Editing a minibinder against a periplasmic heavy metal sensor

The target was a periplasmic heavy metal sensor from Chlorobiaceae, the green sulfur bacteria.

Target sequence: MHYFQKRLIIAFLALIMLPMTTLQAKQNGPGRDSTRDCYQSDKGFAAGLNLTDGQIDLLKKNKSEKRKTMIKLRSDLRLLRVDMAEAASKPNPDMVKIKRISRKIGDVHARLTEERVRGIIYFRSVLNDEQRKILDQRRMQYGMKKGKRTRGHWR

The starting binder had 64 residues in three helices: SRELRRLYESEREDLREMGASDDAFDAVDDAYENALDEYRATGDEDVADKLMVFLMSIMVYYYQ

Here is the predicted structure of the unmutated complex.
Amino acid sequence: MHYFQKRLIIAFLALIMLPMTTLQAKQNGPGRDSTRDCYQSDKGFAAGLNLTDGQIDLLKKNKSEKRKTMIKLRSDLRLLRVDMAEAASKPNPDMVKIKRISRKIGDVHARLTEERVRGIIYFRSVLNDEQRKILDQRRMQYGMKKGKRTRGHWR
Amino acid sequence: SRELRRLYESEREDLREMGASDDAFDAVDDAYENALDEYRATGDEDVADKLMVFLMSIMVYYYQ
Repeated sequence: MHYFQKRLIIAFLALIMLPMTTLQAKQNGPGRDSTRDCYQSDKGFAAGLNLTDGQIDLLKKNKSEKRKTMIKLRSDLRLLRVDMAEAASKPNPDMVKIKRISRKIGDVHARLTEERVRGIIYFRSVLNDEQRKILDQRRMQYGMKKGKRTRGHWR
Repeated sequence: SRELRRLYESEREDLREMGASDDAFDAVDDAYENALDEYRATGDEDVADKLMVFLMSIMVYYYQ
């Protein structure tokens, strides 16, 4: 077992109870940086997927097409936060207006969540079945490594 | 490169919006630093593609 334990993430991931095929892997590395190791080598988290140039181009195109949408949503959120700060700081705050702003903020967060999930679904759809297996196996593998308590020693 | 920073900043913004843990931010920061080091050593623009794929894999992890 070498996956990092994240109590908050575990609670949030209750919906991800679907069983995954798991290959047990030996603990690697002296005390940390499994995420860093994954990036720096062909044994990394993403390197084992062996994406083709065509797959990479599809992912780059999709990310580029979504960029304007994400900028818009984040701009909307920033403006709503300003509106809330102004409404909340008035001598006689209008609670009807504050509730309306709060609902709009919630709506933007919901749309941001949907766009992130659409990105994840698209990423998985670009992969073939073997690549998806590798991705899922490595995610479980990193979860087991994170169960080791050496996280305070980054470098 | 500017693309490395764009990828990095976008991922951190996603994590912030999700309320992600410090461990997730650390993973992203470490990946960005490693990508910068590789780019300085090689000048290879394909480093941005590697970072992009790695960051997408992090998002899969935190949503599954």

The site on the target spanned helices and a loop. It included hydrophobic residues such as F45, L59, I120, F123 and L135, and basic ones such as K60, K63, R67, R74, R116 and R139. All structures and binding effects here were predicted, not measured, and may be mistaken. Each candidate was made by editing the running best, initially the starting binder.

The first candidate changed R to M at position 6, D to L at position 49 and F to I at position 54. Binder R6 had sat near the target's like-charged R67, D49 had formed a salt bridge with target K60, and F54 had rested against target C38, F45 and A46. It scored far below the start. The model could not place it reliably, so the lost salt bridge and aromatic ring were only possible causes.

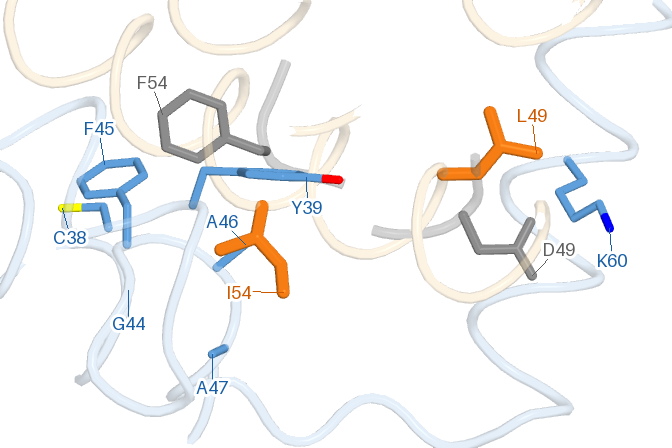
F to I at position 54 and D to L at position 49, overlaid on the earlier pose near target F45 and K60, with old side chains gray, new ones orange and target residues blue. Only one of the repeated predictions is pictured each time, with dashes for its possible hydrogen bonds; the description keeps to bonds found in a majority of the models.

Next came S to V at position 57 and V to S at position 60, both in helix 3. The serine had touched target F45, and the valine target I120, F123 and L135. This pair scored above the start and became the running best. The binder shifted, bringing its V57 against target F123 and L135, while its S60 still reached F123. A hydrophobic side chain at 57 plausibly suited that oily patch, though the edits were not tested separately.

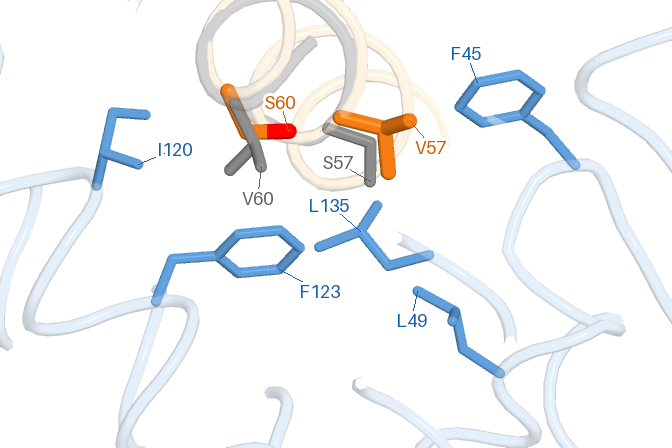
S to V at position 57 and V to S at position 60 near target F45, F123 and L135, with the old binder overlaid on the new pose.

In helix 2, D to G at position 23 removed a side chain that had only grazed target I9 and K146. The score was about the same, and the edit was not kept. Glycine made no consistent contact, and the aspartate had probably contributed little.

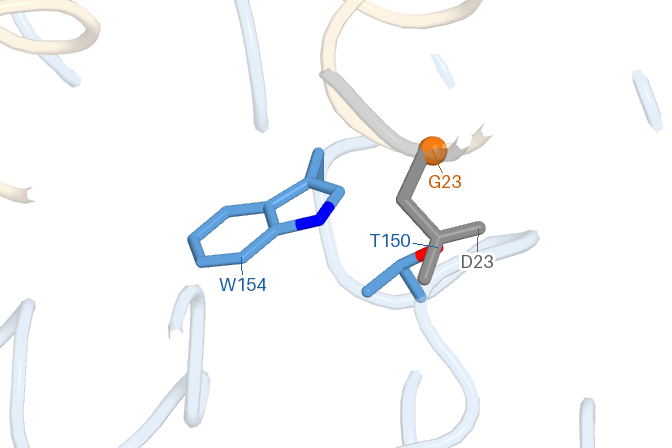
D to G at position 23, overlaid on the new pose with target T150 and W154.

One turn along, D to Q at position 26 replaced an acid lying against target K6. The candidate scored roughly level with the running best and was set aside. Glutamine just brushed target R32, suggesting that the lysine contact was dispensable.

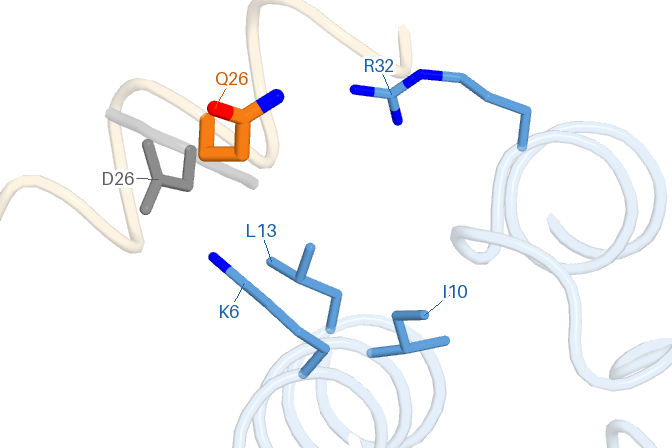
D to Q at position 26, with target K6 and R32.

In helix 1, S to E at position 10 replaced a serine hydrogen-bonded to target R74. By the model, this candidate was more likely to bind, and it became the running best. Binder E10 formed salt bridges with target K63 and R67, and in the shifted pose binder E3 also paired with R67. A long acidic side chain appeared well suited to this positively charged stretch.

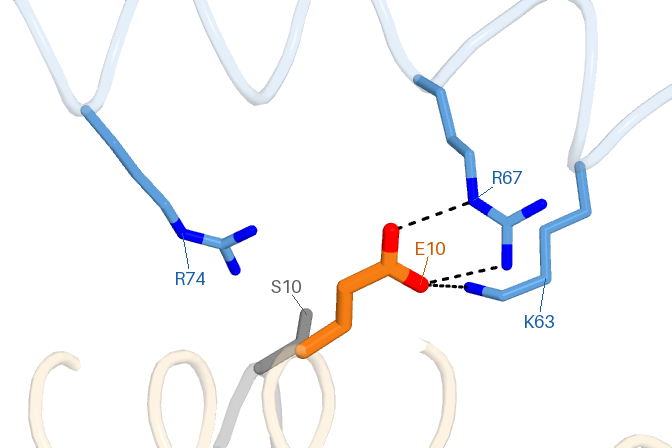
S to E at position 10, with target K63, R67 and R74.

The following candidate changed S to Y at position 60, where serine had touched target F123. Its score hardly moved, so serine stayed. Tyrosine lay against target I120, L135 and R139 and hydrogen-bonded to target D136. There seemed to be room for a ring, but the contacts did not explain why it brought no gain.

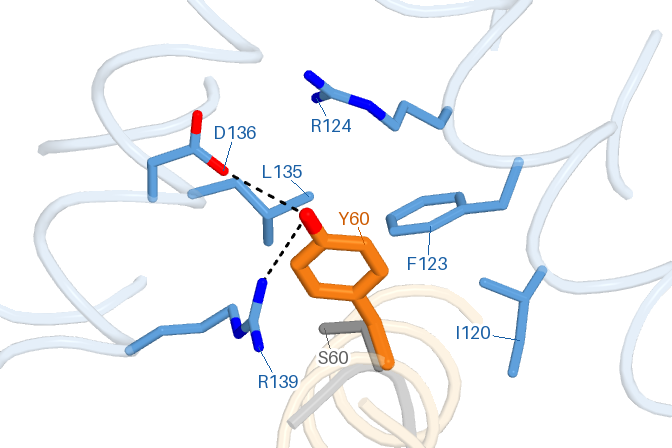
S to Y at position 60, with target I120, F123, L135, D136 and R139.

Another combined D to K at position 14, I to L at position 58 and S to V at position 60. Binder D14 had formed salt bridges with target R74 and R116, I58 had lacked a regular partner, and S60 had touched target F123. The candidate scored far below the running best. It adopted a different pose, with the new lysine near target K146, the leucine barely engaged and the valine without stable contact. Reversing a charge beside arginines was a likely cause, although that edit was not isolated.

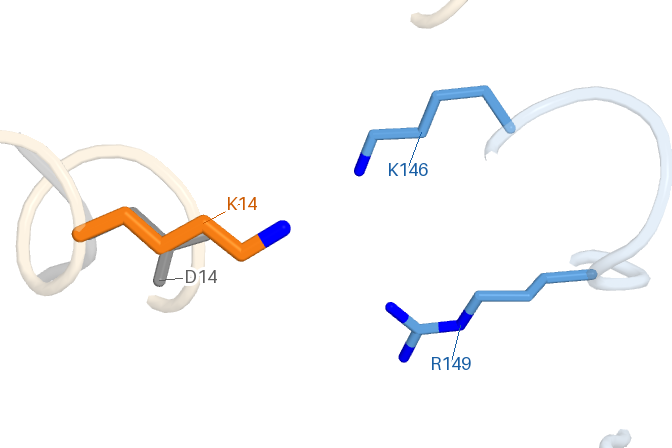
D to K at position 14, overlaid on the new pose with target K146 and R149.

E to D at position 10 shortened the acid that had bridged target K63 and R67. This made the binder less likely to bind, by the model, and glutamate stayed. Aspartate paired with target R67 and R74 but no longer with K63, and binder E3 lost its salt bridge. With the charge unchanged, reach probably made the difference.

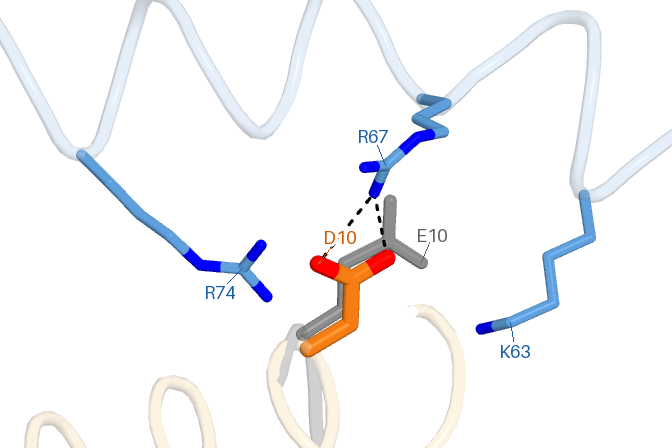
E to D at position 10, with target K63, R67 and R74.

M to Q at position 18 put a polar amide where methionine had leaned on target R116. The result scored far below the running best. The binder sat differently altogether, its glutamine only skimming target K43, G44 and K145. Arginine has a hydrocarbon stem beneath its charged tip, and methionine may have steadied the pose by resting on it.

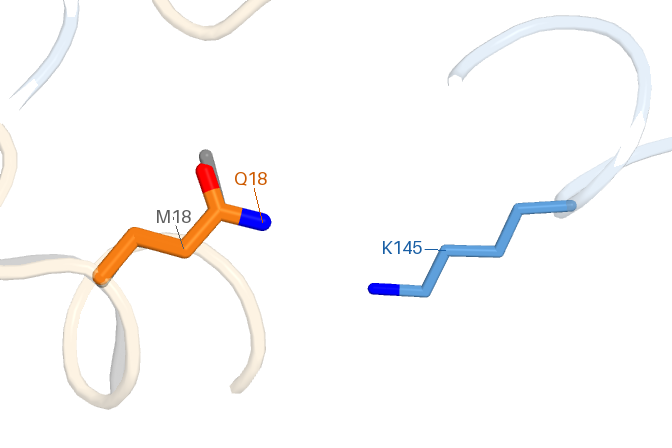
M to Q at position 18, overlaid on the new pose with target K145.

V to I at position 57 added a carbon to the side chain touching target F123 and L135. The model rated it about as likely to bind, and valine was retained. Isoleucine kept those partners and also reached target F45, A46 and L49. Either branched hydrophobic residue seemed to fill the space adequately.

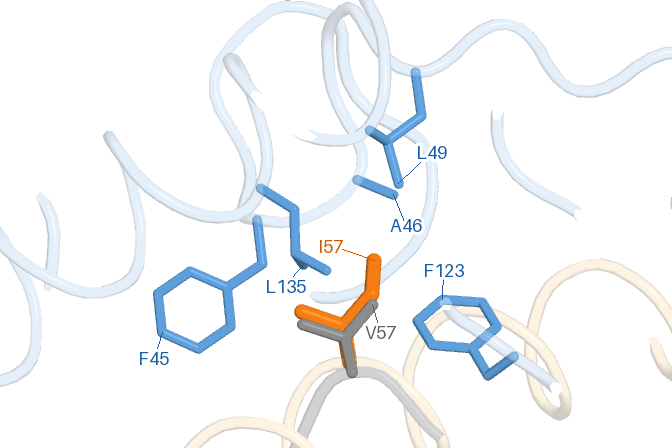
V to I at position 57, with target F45, A46, L49, F123 and L135.

Back in helix 2, E to I at position 38 altered a residue with no lasting target contact. This candidate scored far below the running best. No dependable pose emerged, and the contacts offered no explanation for the drop.

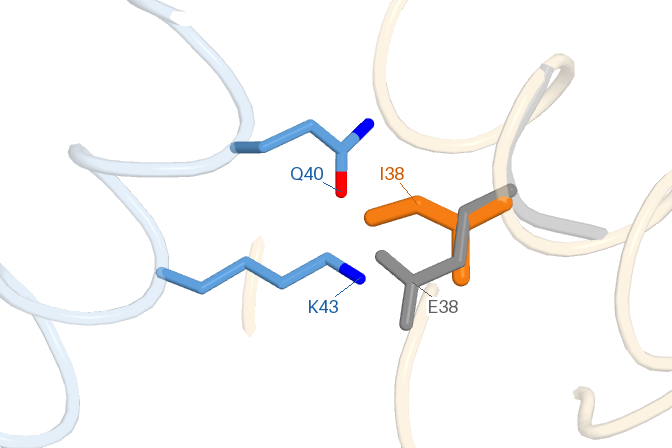
E to I at position 38, overlaid on the earlier pose with target Q40 and K43.

Y to D at position 62 replaced a ring that had only glanced off target Q5. By the model, the binder became far less likely to bind. Aspartate made marginal contact with target Y142, and binder S60 lost touch with target F123. Aspartate is a poor helix former and may have unsettled the end of helix 3, but the contacts alone explained little.

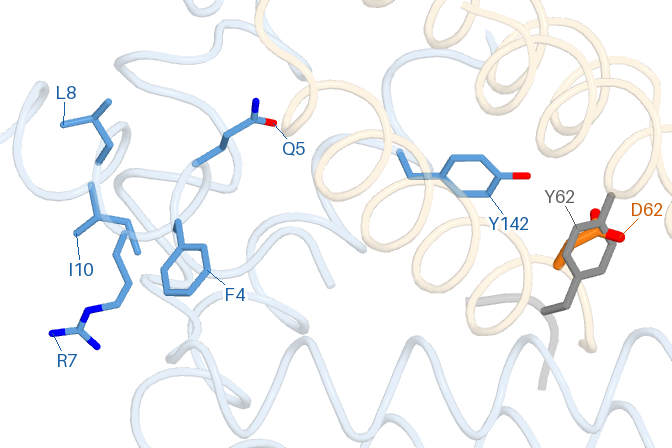
Y to D at position 62, with target Q5 and Y142.

D to R at position 30 reversed the charge of a residue that had no steady partner in the running best. The score was essentially unchanged, and the edit was dropped. Arginine found no partner either, which probably explained why a positive charge was tolerated here.

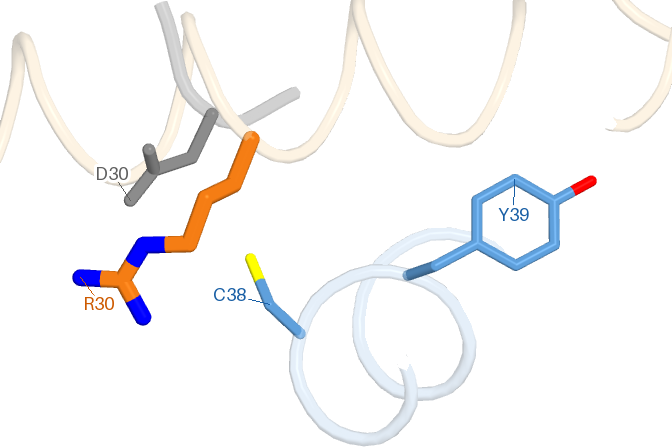
D to R at position 30, with target C38 and Y39.

The next candidate changed F to E at position 54, S to Y at position 60 and Y to M at position 61. By now binder F54 only grazed target F45, while S60 touched target F123. Binder Y61 lay against target I9, L135 and R139, with hydrogen bonds to the latter two. The candidate scored above the running best and took its place.

Binder E54 now hydrogen-bonded to the backbone of target F45 and A46, as a carboxylate can where a loop exposes its amide groups. Binder Y60 lay among target I120, R124, L135 and R139 and hydrogen-bonded to target D136, while binder M61 met target F45, R138, R139 and Y142. Tyrosine at 60 had made little difference alone, so the gain presumably needed one or both of the other edits.

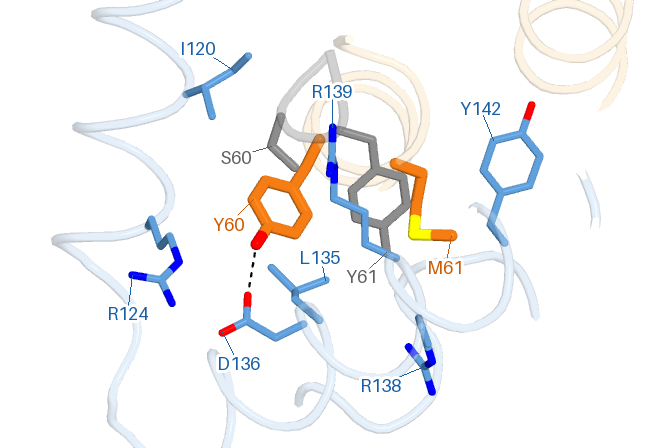
Y to M at position 61 and S to Y at position 60, with target I120, L135, D136, R139 and Y142.

Y to R at position 60 was then paired with Q to M at position 64. The tyrosine had held the hydrogen bond to target D136, and the glutamine had scarcely reached target R139. The pair scored below the running best. Arginine lost that bond and sat close to target R124 and R139, while methionine remained as peripheral as glutamine. Charge repulsion at 60 was therefore the likelier cause.

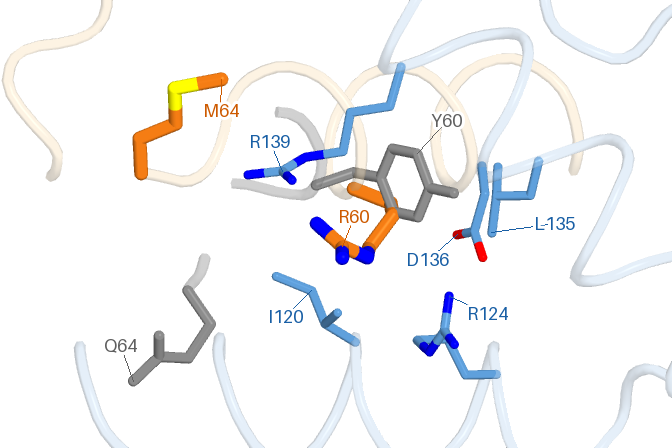
Y to R at position 60 and Q to M at position 64, with target R124, D136 and R139.

N to H at position 34 changed a helix 2 residue that no longer had a consistent partner. It scored about even with the running best and was not carried forward. Histidine hydrogen-bonded to the backbone of target R36 and touched target C38 and Y39, but these contacts at the edge of the site apparently added little.

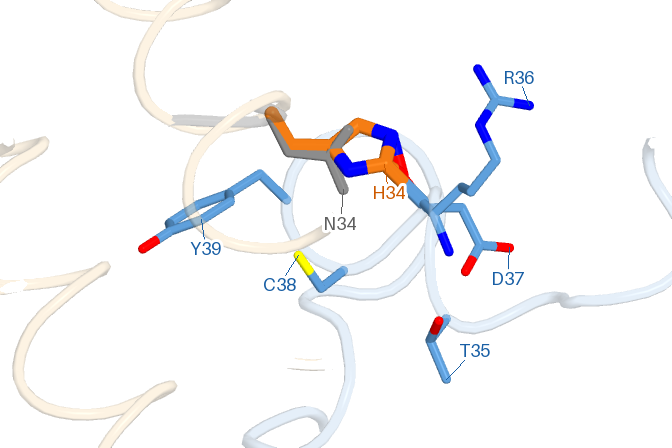
N to H at position 34, overlaid on the new pose with target R36, C38 and Y39.

A further candidate changed E to D at position 13, D to Q at position 14 and E to Y at position 38. Binder E13 had rested on target R74, D14 had formed a salt bridge with it, and E38 had been unengaged. The model found it about equally likely to bind, so the running best stood. Binder D13 took up a bridge to target R74 as Q14 let go, perhaps compensating. The new tyrosine touched target Y39, suggesting that position 38 did not strictly need an acid.

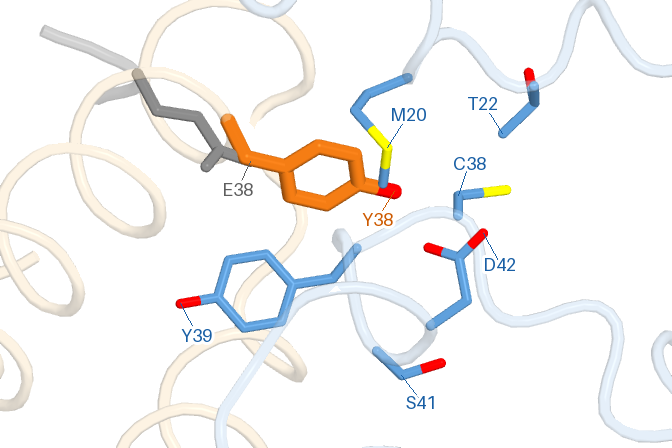
E to Y at position 38, with target C38, Y39 and S41.

Then came E to D at position 38, M to P at position 59 and Y to D at position 60. Binder E38 had no regular contact, M59 had lain against target R116 and I120, and Y60 had spanned the patch around target L135 and D136. Together they scored far below the running best. Binder D38 stayed unengaged, P59 kept methionine's partners, and D60 gained salt bridges with target R124 and R139 but lost L135 and D136. Proline may have distorted helix 3, and losing the ring may also have hurt.

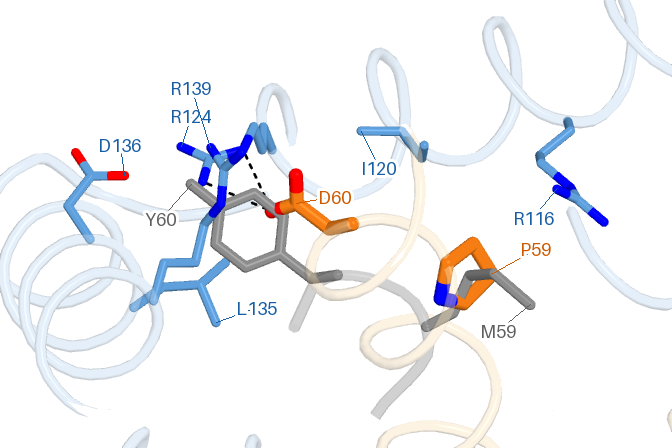
Y to D at position 60 and M to P at position 59, with target R116, I120, R124 and R139.

In helix 1, R to M at position 6 accompanied E to L at position 17. The arginine had lain against target R67 despite their like charges, and the glutamate had bridged to target R74 and touched target L112. The candidate scored on a par with the running best and was not kept. Methionine stayed against target R67, and leucine met target R74 and L77. Reduced repulsion and a new bridge from binder E13 to target R78 may have offset the lost salt bridge.

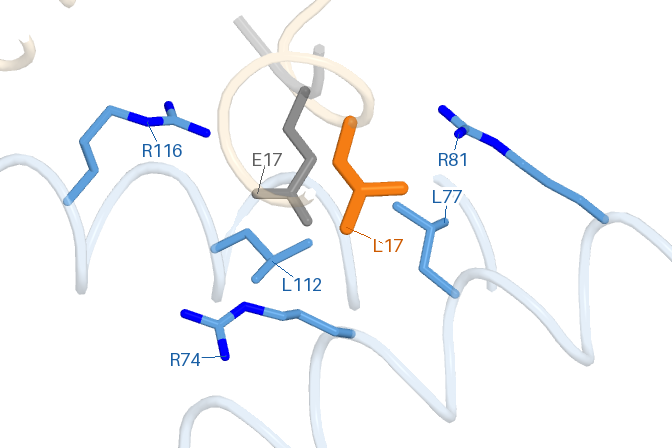
E to L at position 17, with target R74, L77 and L112.

The best design overall carried E10, E54, V57, Y60 and M61 as its changes from the start, and by the model it was far more likely to bind.

Final sequence: SRELRRLYEEEREDLREMGASDDAFDAVDDAYENALDEYRATGDEDVADKLMVELMVIMYMYYQ

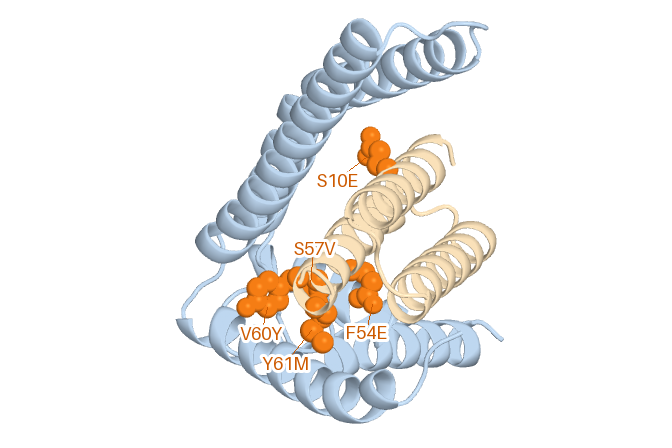
The final complex, with the target pale blue, the binder pale orange and side chains that differ from the start as orange spheres.

The predictions favored a binder with an acidic helix 1 facing target K63, R67 and R74. The clearest preferences there were glutamate over serine or aspartate at position 10, and methionine over glutamine at 18, against target R116. Acids at 3, 14 and 17 added salt bridges, though those at 14 and 17 could be replaced in candidates where a neighbor gained one.

On helix 3, the favored design set hydrophobic residues at 52, 53, 56, 57 and 59 against the target's nonpolar surface, with valine or isoleucine serving at 57 and binder D49 pairing with target K60. As a group, the predictions also favored glutamate at 54 for the target's loop backbone, tyrosine at 60 and methionine at 61. They disfavored isoleucine at 38 and aspartate at 62, however peripheral those positions looked. On the less certain evidence of combined edits, they also argued against a positive charge at 14 or 60 and a proline within helix 3.